# Reading a minibinder interface with adenosylcobinamide kinase

The starting design was a 94-residue minibinder that laid its β-strands against adenosylcobinamide kinase from Priestia. All structures and binding outcomes here came from prediction, not measurement.

Target sequence: MHFVFGGAFNGKRQWIDEYYEMEQTETLSFQHLSRSVDFRKKVYIVEGFTLWVRERIKTLSIEETRGLARRIIEKIKKEEKDKGAHFVLIGTEVGKGIVPMEPLDRHFRDVCGYIYQDMIKAASTVDYIWYGIQERLKGE

Starting binder: MEIRRFKNGREVLLLKELKDDDGSPYLQGRFISPDGVILAGSYALDLKIAFVAVRDKNGVIEIRYPANLEEFIEKMLEVYDELIAQGHNLTLIR

A model of the two together, with the target as the first chain:
Amino acid sequence: MHFVFGGAFNGKRQWIDEYYEMEQTETLSFQHLSRSVDFRKKVYIVEGFTLWVRERIKTLSIEETRGLARRIIEKIKKEEKDKGAHFVLIGTEVGKGIVPMEPLDRHFRDVCGYIYQDMIKAASTVDYIWYGIQERLKGE
Amino acid sequence: MEIRRFKNGREVLLLKELKDDDGSPYLQGRFISPDGVILAGSYALDLKIAFVAVRDKNGVIEIRYPANLEEFIEKMLEVYDELIAQGHNLTLIR
Repeated sequence: MHFVFGGAFNGKRQWIDEYYEMEQTETLSFQHLSRSVDFRKKVYIVEGFTLWVRERIKTLSIEETRGLARRIIEKIKKEEKDKGAHFVLIGTEVGKGIVPMEPLDRHFRDVCGYIYQDMIKAASTVDYIWYGIQERLKGE
Repeated sequence: MEIRRFKNGREVLLLKELKDDDGSPYLQGRFISPDGVILAGSYALDLKIAFVAVRDKNGVIEIRYPANLEEFIEKMLEVYDELIAQGHNLTLIR
């Protein structure tokens, strides 16, 4: 699993597209990923994580939301092992960059932060995208 | 959408429209020099907020937060000219 994260508008998706330009890729939402069953040997780029979190925290606690995300991460690792699929997860670092914080954003920030720790632990490769620049934090 | 600027026949700005991972559109421009100096800027089209940053291997040298698209373009051009005057040979990152 490849985890790519950084601030909003820092060029995360563009860097991923360049990095995987020679690969066969498919884009999925994080919401769709939880329901998908037919993965193949290809690269899956997963977007919409922050939208998924915002929807979940309307009714779930931090711990409940984190638990759901961990089950999805476990599914990803199983599909990579069983099918030879490769997943690239995108995370937007909340409170970094230029996006204003709304009144509910502390809860949202905290949940994202906990799940990003879980993603970093689960990933074989971690890249941080910083003002258009990539830094490898984990893997070789 | 693209925004381009030319000076004496040289392309001195290329802003490309991209989408962030939540689908939000933004304009991005980037330059690099052989000595590793990077000029990067983004303007969020829906939120109308921006940054213009200069960095090297050691980190961020300068960062500014233009208030609107016109100020963003002006700051990108201003910082480009400053870096050229300092002897950096900036090349557009497409």

Binder residues D20, S24, Y26, A44 and L47 gathered around F9 in a target loop, while D20, Y26 and S42 hydrogen-bonded to that loop's backbone. The binder's D20 and D21 formed salt bridges with target K12. Further along the binder, F51, A53, V60 and I63 met target Y131, and R55 lay against target W130 and I133.

Each mutant was compared with the template, meaning the best design so far.

## 1. A44W and L47W

With A44W and L47W together, predicted affinity fell sharply. Both original side chains touched target F9, and the mutant could not be placed reliably on the target. Two bulky indoles may have overcrowded this site.

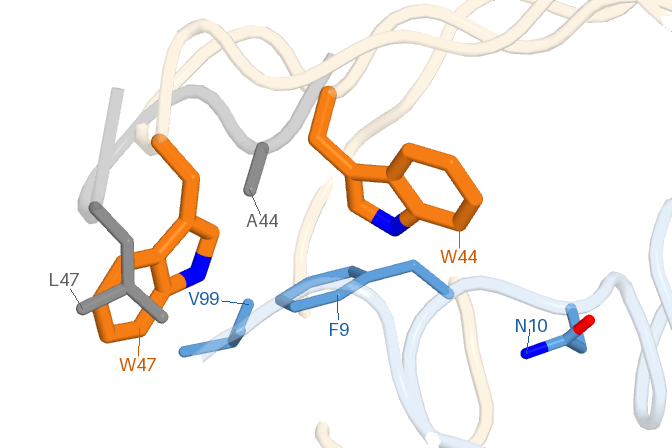
A44W and L47W near target F9, N10 and V99, with old side chains gray, new ones orange and target residues blue. Here and below, any dashes link polar atoms that lie close in one sampled model; the text follows the consensus of the predictions, so the two can differ.

## 2. A53I

A53I left predicted binding essentially unchanged. Isoleucine on strand 5 touched target Y131 as alanine had, while binder V60 lost contact with that ring. The added bulk seemed tolerated but brought no net gain.

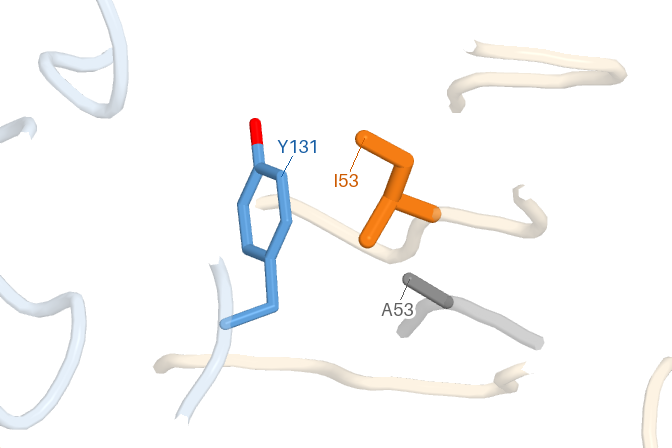
A53I beside target Y131.

## 3. D21Q

Predicted affinity held about level with D21Q. In this binder loop, glutamine replaced the salt bridge to target K12 with a hydrogen bond and kept the contacts with target I90 and T92. Binder D20 also lost its salt bridge, suggesting that these charge pairs were dispensable.

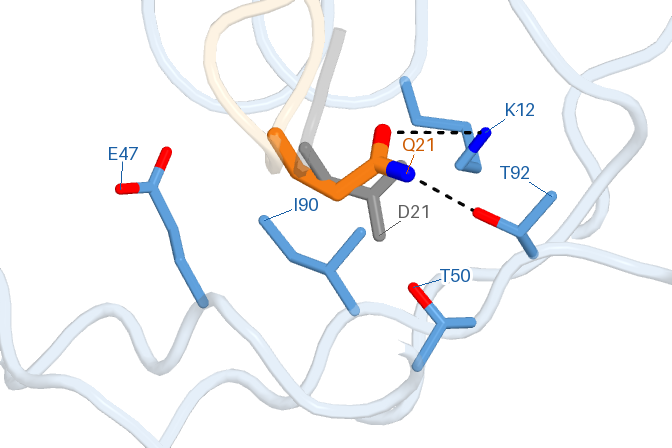
D21Q among target K12, I90 and T92.

## 4. L18N

L18N made little difference to predicted binding. Leucine on strand 2 had rested against target Q14; the similarly shaped asparagine did so too and added a hydrogen bond. That bond may only have repaid the cost of removing water from the amides.

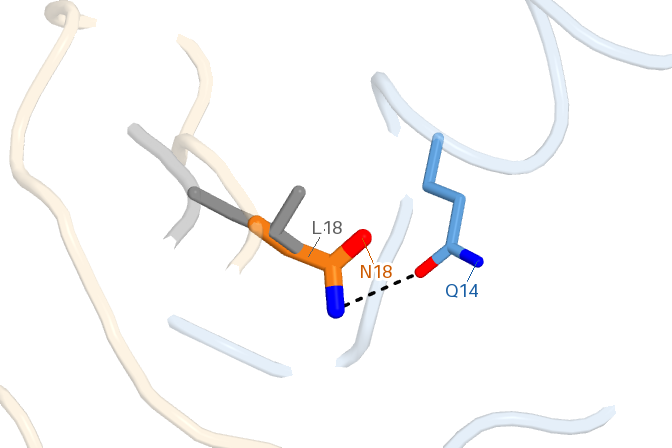
L18N beside target Q14.

## 5. L47W

With L47W alone, predicted affinity was about the same. Tryptophan in this loop kept the contact with target F9 and also reached target V99. The first mutant's loss therefore probably arose from A44W or from the combination.

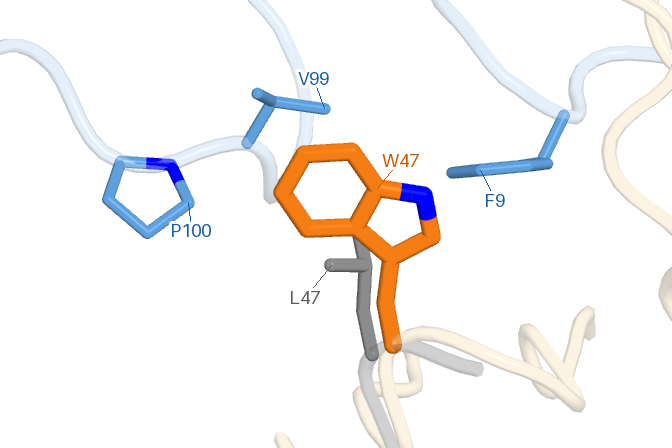
L47W near target F9, V99 and P100.

## 6. Q28M

Q28M improved predicted binding and was carried into the template. Glutamine on strand 3 had only grazed target N10, G11 and Q14, whereas methionine settled against G11. Glycine leaves its backbone accessible, and a flexible nonpolar side chain may have covered it more snugly.

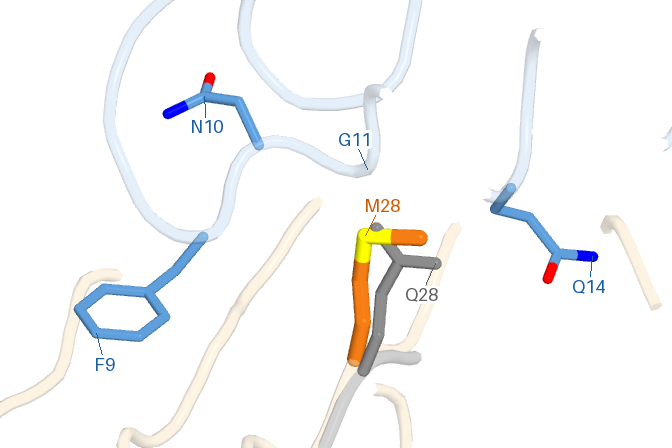
Q28M near target N10, G11 and Q14.

## 7. L18V

Predicted affinity was lower with L18V. Valine still touched target Q14, which binder M28 now also reached, but binder D21 lost its salt bridge to target K12. Valine is shorter than leucine or asparagine and branches closer to the backbone, so shape may have mattered more than hydrophobicity.

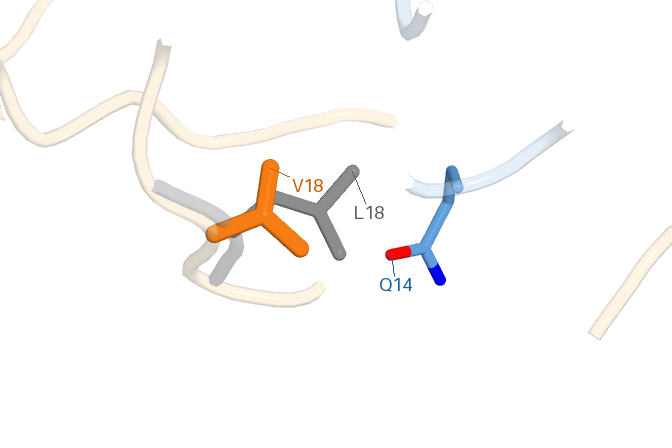
L18V beside target Q14.

## 8. R55E

R55E reduced predicted binding. In the template, arginine on strand 5 lay against target W130 and hydrogen-bonded to its backbone. Glutamate touched W130 and bonded to target Y131 instead, while a salt bridge between binder R30 and target E18 disappeared. The charge reversal may have unsettled this region.

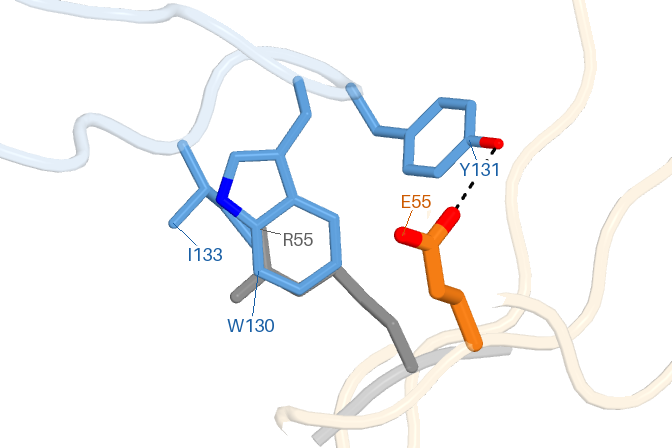
R55E near target W130, Y131 and I133.

## 9. Y26V and L47V

Combining Y26V with L47V made predicted affinity far lower, and no dependable bound arrangement emerged. Both original residues had touched target F9, and Y26 had hydrogen-bonded to the backbone of target G11. A valine side chain cannot make that bond, a plausible cause, although neither mutation was tested alone.

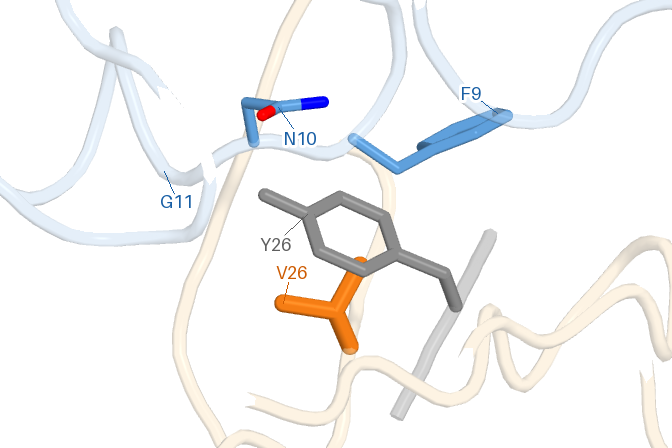
Y26V near target F9, N10 and G11.

## 10. R55F

Predicted affinity fell with R55F. Phenylalanine spread across target W130, Y131 and I133, but binder I63 lost target Y131, and binder R30 again lost its salt bridge. Broader nonpolar contact apparently did not make up for removing a flexible, positive side chain.

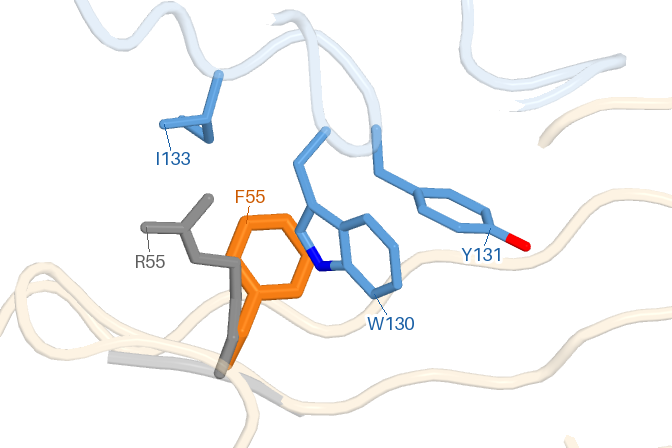
R55F near target W130, Y131 and I133.

## 11. L18F and R94P

The pair L18F and R94P was expected to hurt binding. Phenylalanine met target Q14 as leucine had, and the binder's terminal residue only skimmed the target before and after. These contacts did not explain the loss or show which mutation caused it.

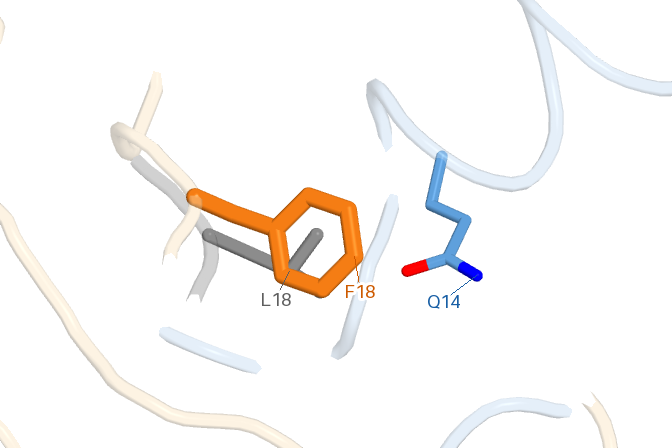
L18F beside target Q14.

## 12. F31L and R55K

Predicted affinity rose with F31L and R55K, and both joined the template. Position 31 had no lasting target contact in either form. Lysine stayed against target W130 without arginine's backbone hydrogen bond, so that bond appeared unnecessary. Binder M28 and R30 gained contact with target Y131, R30 also bonding to its backbone, while some contacts around binder D21 to S24 lapsed. Closer engagement of Y131 may explain the gain, but neither mutation could be credited alone.

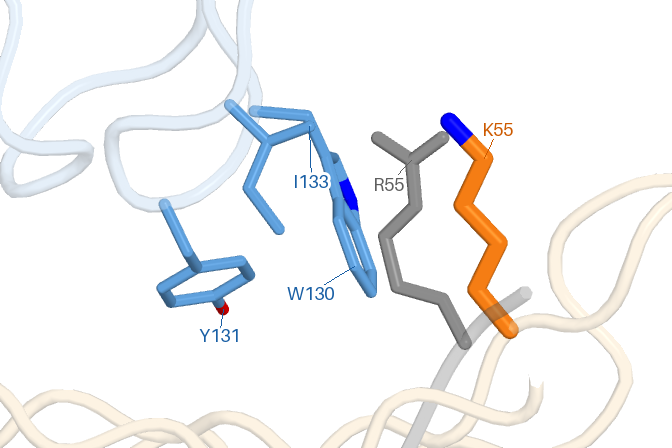
R55K near target W130, Y131 and I133.

## 13. I49R

After I49R, predicted binding was about unchanged. Isoleucine on strand 5 had only brushed target F9 and I98; arginine lay along I98 and hydrogen-bonded to its backbone. The cost of ordering a long side chain may have cancelled the benefit.

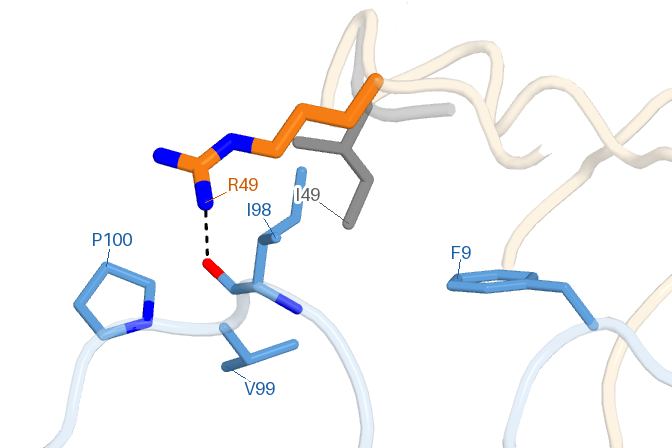
I49R near target F9, I98 and V99.

## 14. I93E

I93E was expected neither to help nor to hurt. Isoleucine near the binder's end had made glancing contact with target I133, and glutamate made no steady contact. There was probably little to lose here.

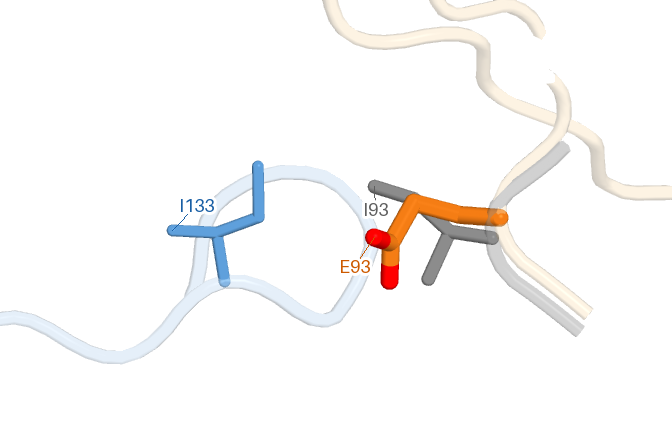
I93E near target I133.

## 15. M1E and L18V

M1E with L18V greatly reduced predicted binding. Position 1 stayed off the interface and valine still met target Q14, but binder A40 and V60 lost target W130, and binder S42 no longer rested against target F9. L18V was the likelier cause, having hurt alone, although M1E may have contributed.

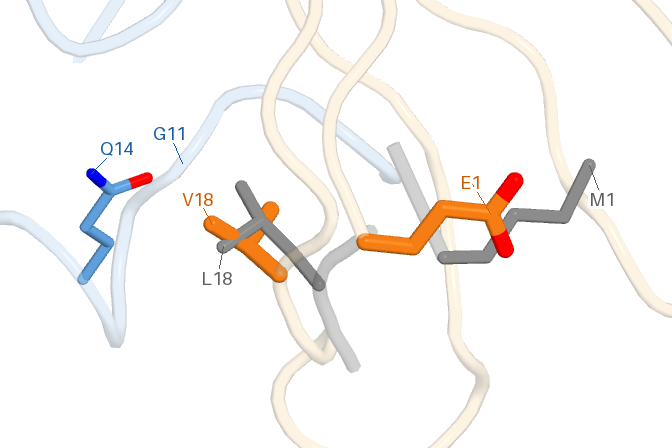
L18V and M1E, with target G11 and Q14.

## 16. A53L

Predicted affinity fell steeply with A53L. Alanine in this template touched target W130; leucine met target Y131 instead, and binder A40 also lost W130. Leucine may have wedged the surfaces apart. Isoleucine had been tolerated in an earlier template, so shape or context, beyond size alone, probably mattered.

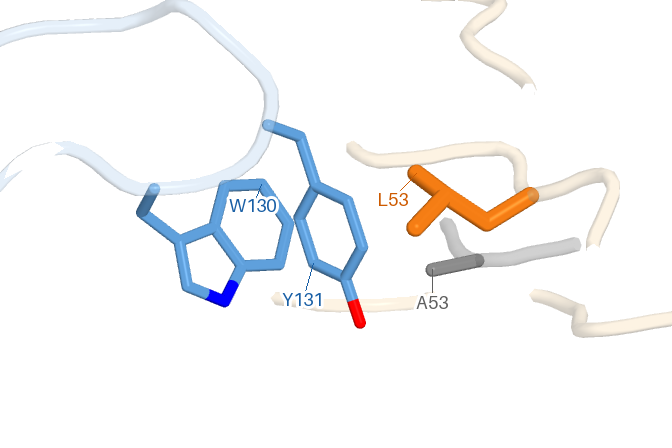
A53L beside target W130 and Y131.

## 17. N68S

N68S gave higher predicted affinity and was kept in the template. Neither residue in this loop made steady target contact. Elsewhere, binder A53 gained contact with target Y131 and binder E62 hydrogen-bonded to it, while binder Y65 left target I98. The effect was presumably indirect, by a route the contacts did not reveal.

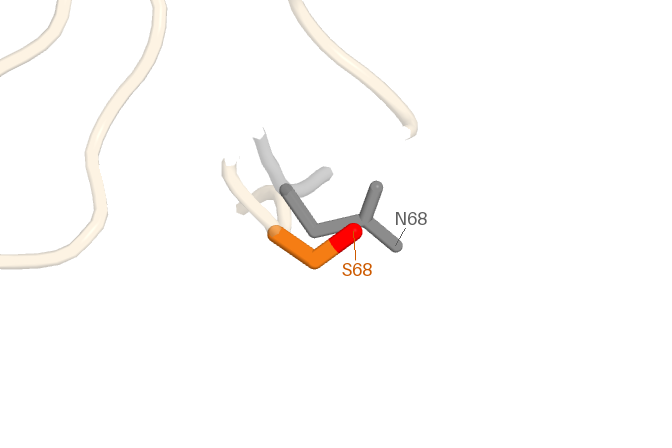
N68S, with no target residue close enough to draw.

## 18. L18Y and Y26L

With L18Y and Y26L, predicted binding was severely reduced. The new residues still touched target Q14 and F9, respectively, but position 26 lost its hydrogen bond to target G11. The binder shifted, and its M28 and R30 lost interactions with target Y131. Both mutants lacking Y26 fared badly, suggesting an anchoring role, though each carried a second mutation.

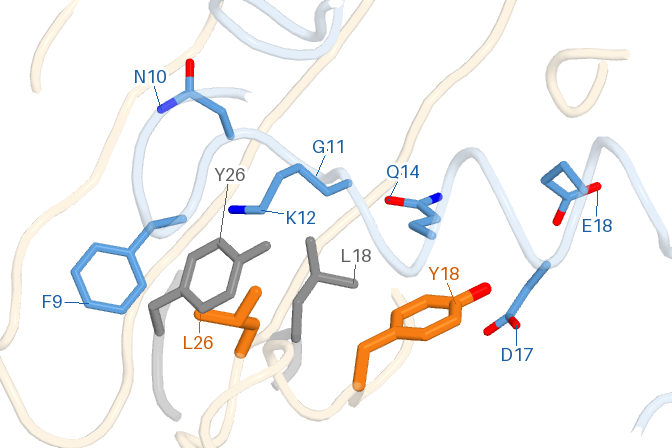
Y26L and L18Y near target F9, G11 and Q14.

## 19. R30A

R30A left predicted affinity far lower. Arginine on strand 3 had lain against target Y131 and hydrogen-bonded to its backbone, whereas alanine hardly reached it. Binder F51, A53 and V60 also lost contacts with target F9, Y131 and W130, respectively, suggesting that R30 braced the wider interface.

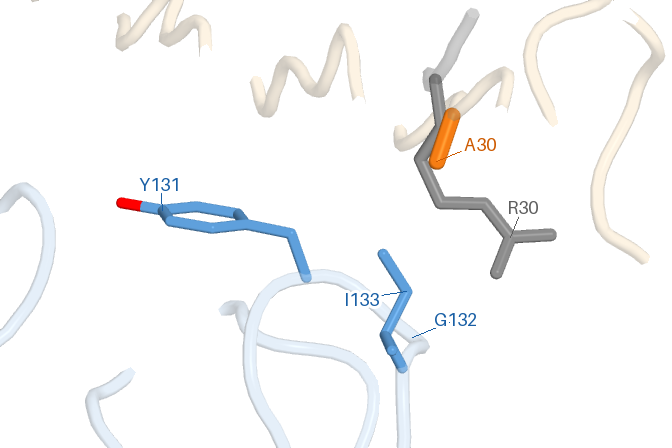
R30A near target Y131, G132 and I133.

## The final design

The best design was mutant 17, carrying Q28M, F31L, R55K and N68S. Its predicted binding was greatly improved over the start, and its interface was modelled with confidence.

Final binder: MEIRRFKNGREVLLLKELKDDDGSPYLMGRLISPDGVILAGSYALDLKIAFVAVKDKNGVIEIRYPASLEEFIEKMLEVYDELIAQGHNLTLIR

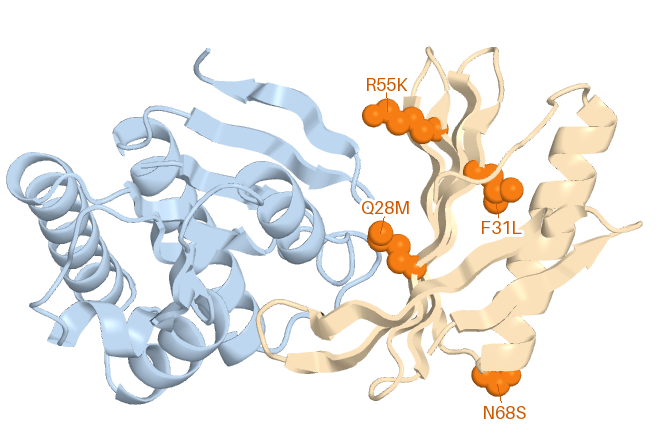
The final complex, with the target pale blue, the binder pale orange and side chains that differ from the start as orange spheres.

## What this target wants from a binder

The predictions favored a sheet that held two target patches, F9 to G11 and W130 to I133, by enclosing their aromatic rings and hydrogen-bonding to nearby backbone.

At the first patch, they favored binder Y26 for its ring and hydroxyl, a flexible nonpolar methionine at 28, and probably a small residue at 44. Binder D20 and S42 supplied further bonds to the backbone, though neither was mutated. Facing target Q14, binder position 18 accepted leucine or asparagine.

At the second patch, they favored arginine at binder position 30, alanine at 53, and a flexible positive residue at 55, with lysine succeeding alongside F31L. Binder I38, A40, F51 and V60 supplied the surrounding nonpolar surface, and E62 bonded to target Y131.

The predictions argued against valine at binder position 18, alanine at 30, leucine at 53, and glutamate or phenylalanine at 55. Paired mutations also cast doubt on aromatics at 18, tryptophan at 44 and replacing Y26. Extra contacts from binder positions 47 and 49 brought no predicted gain.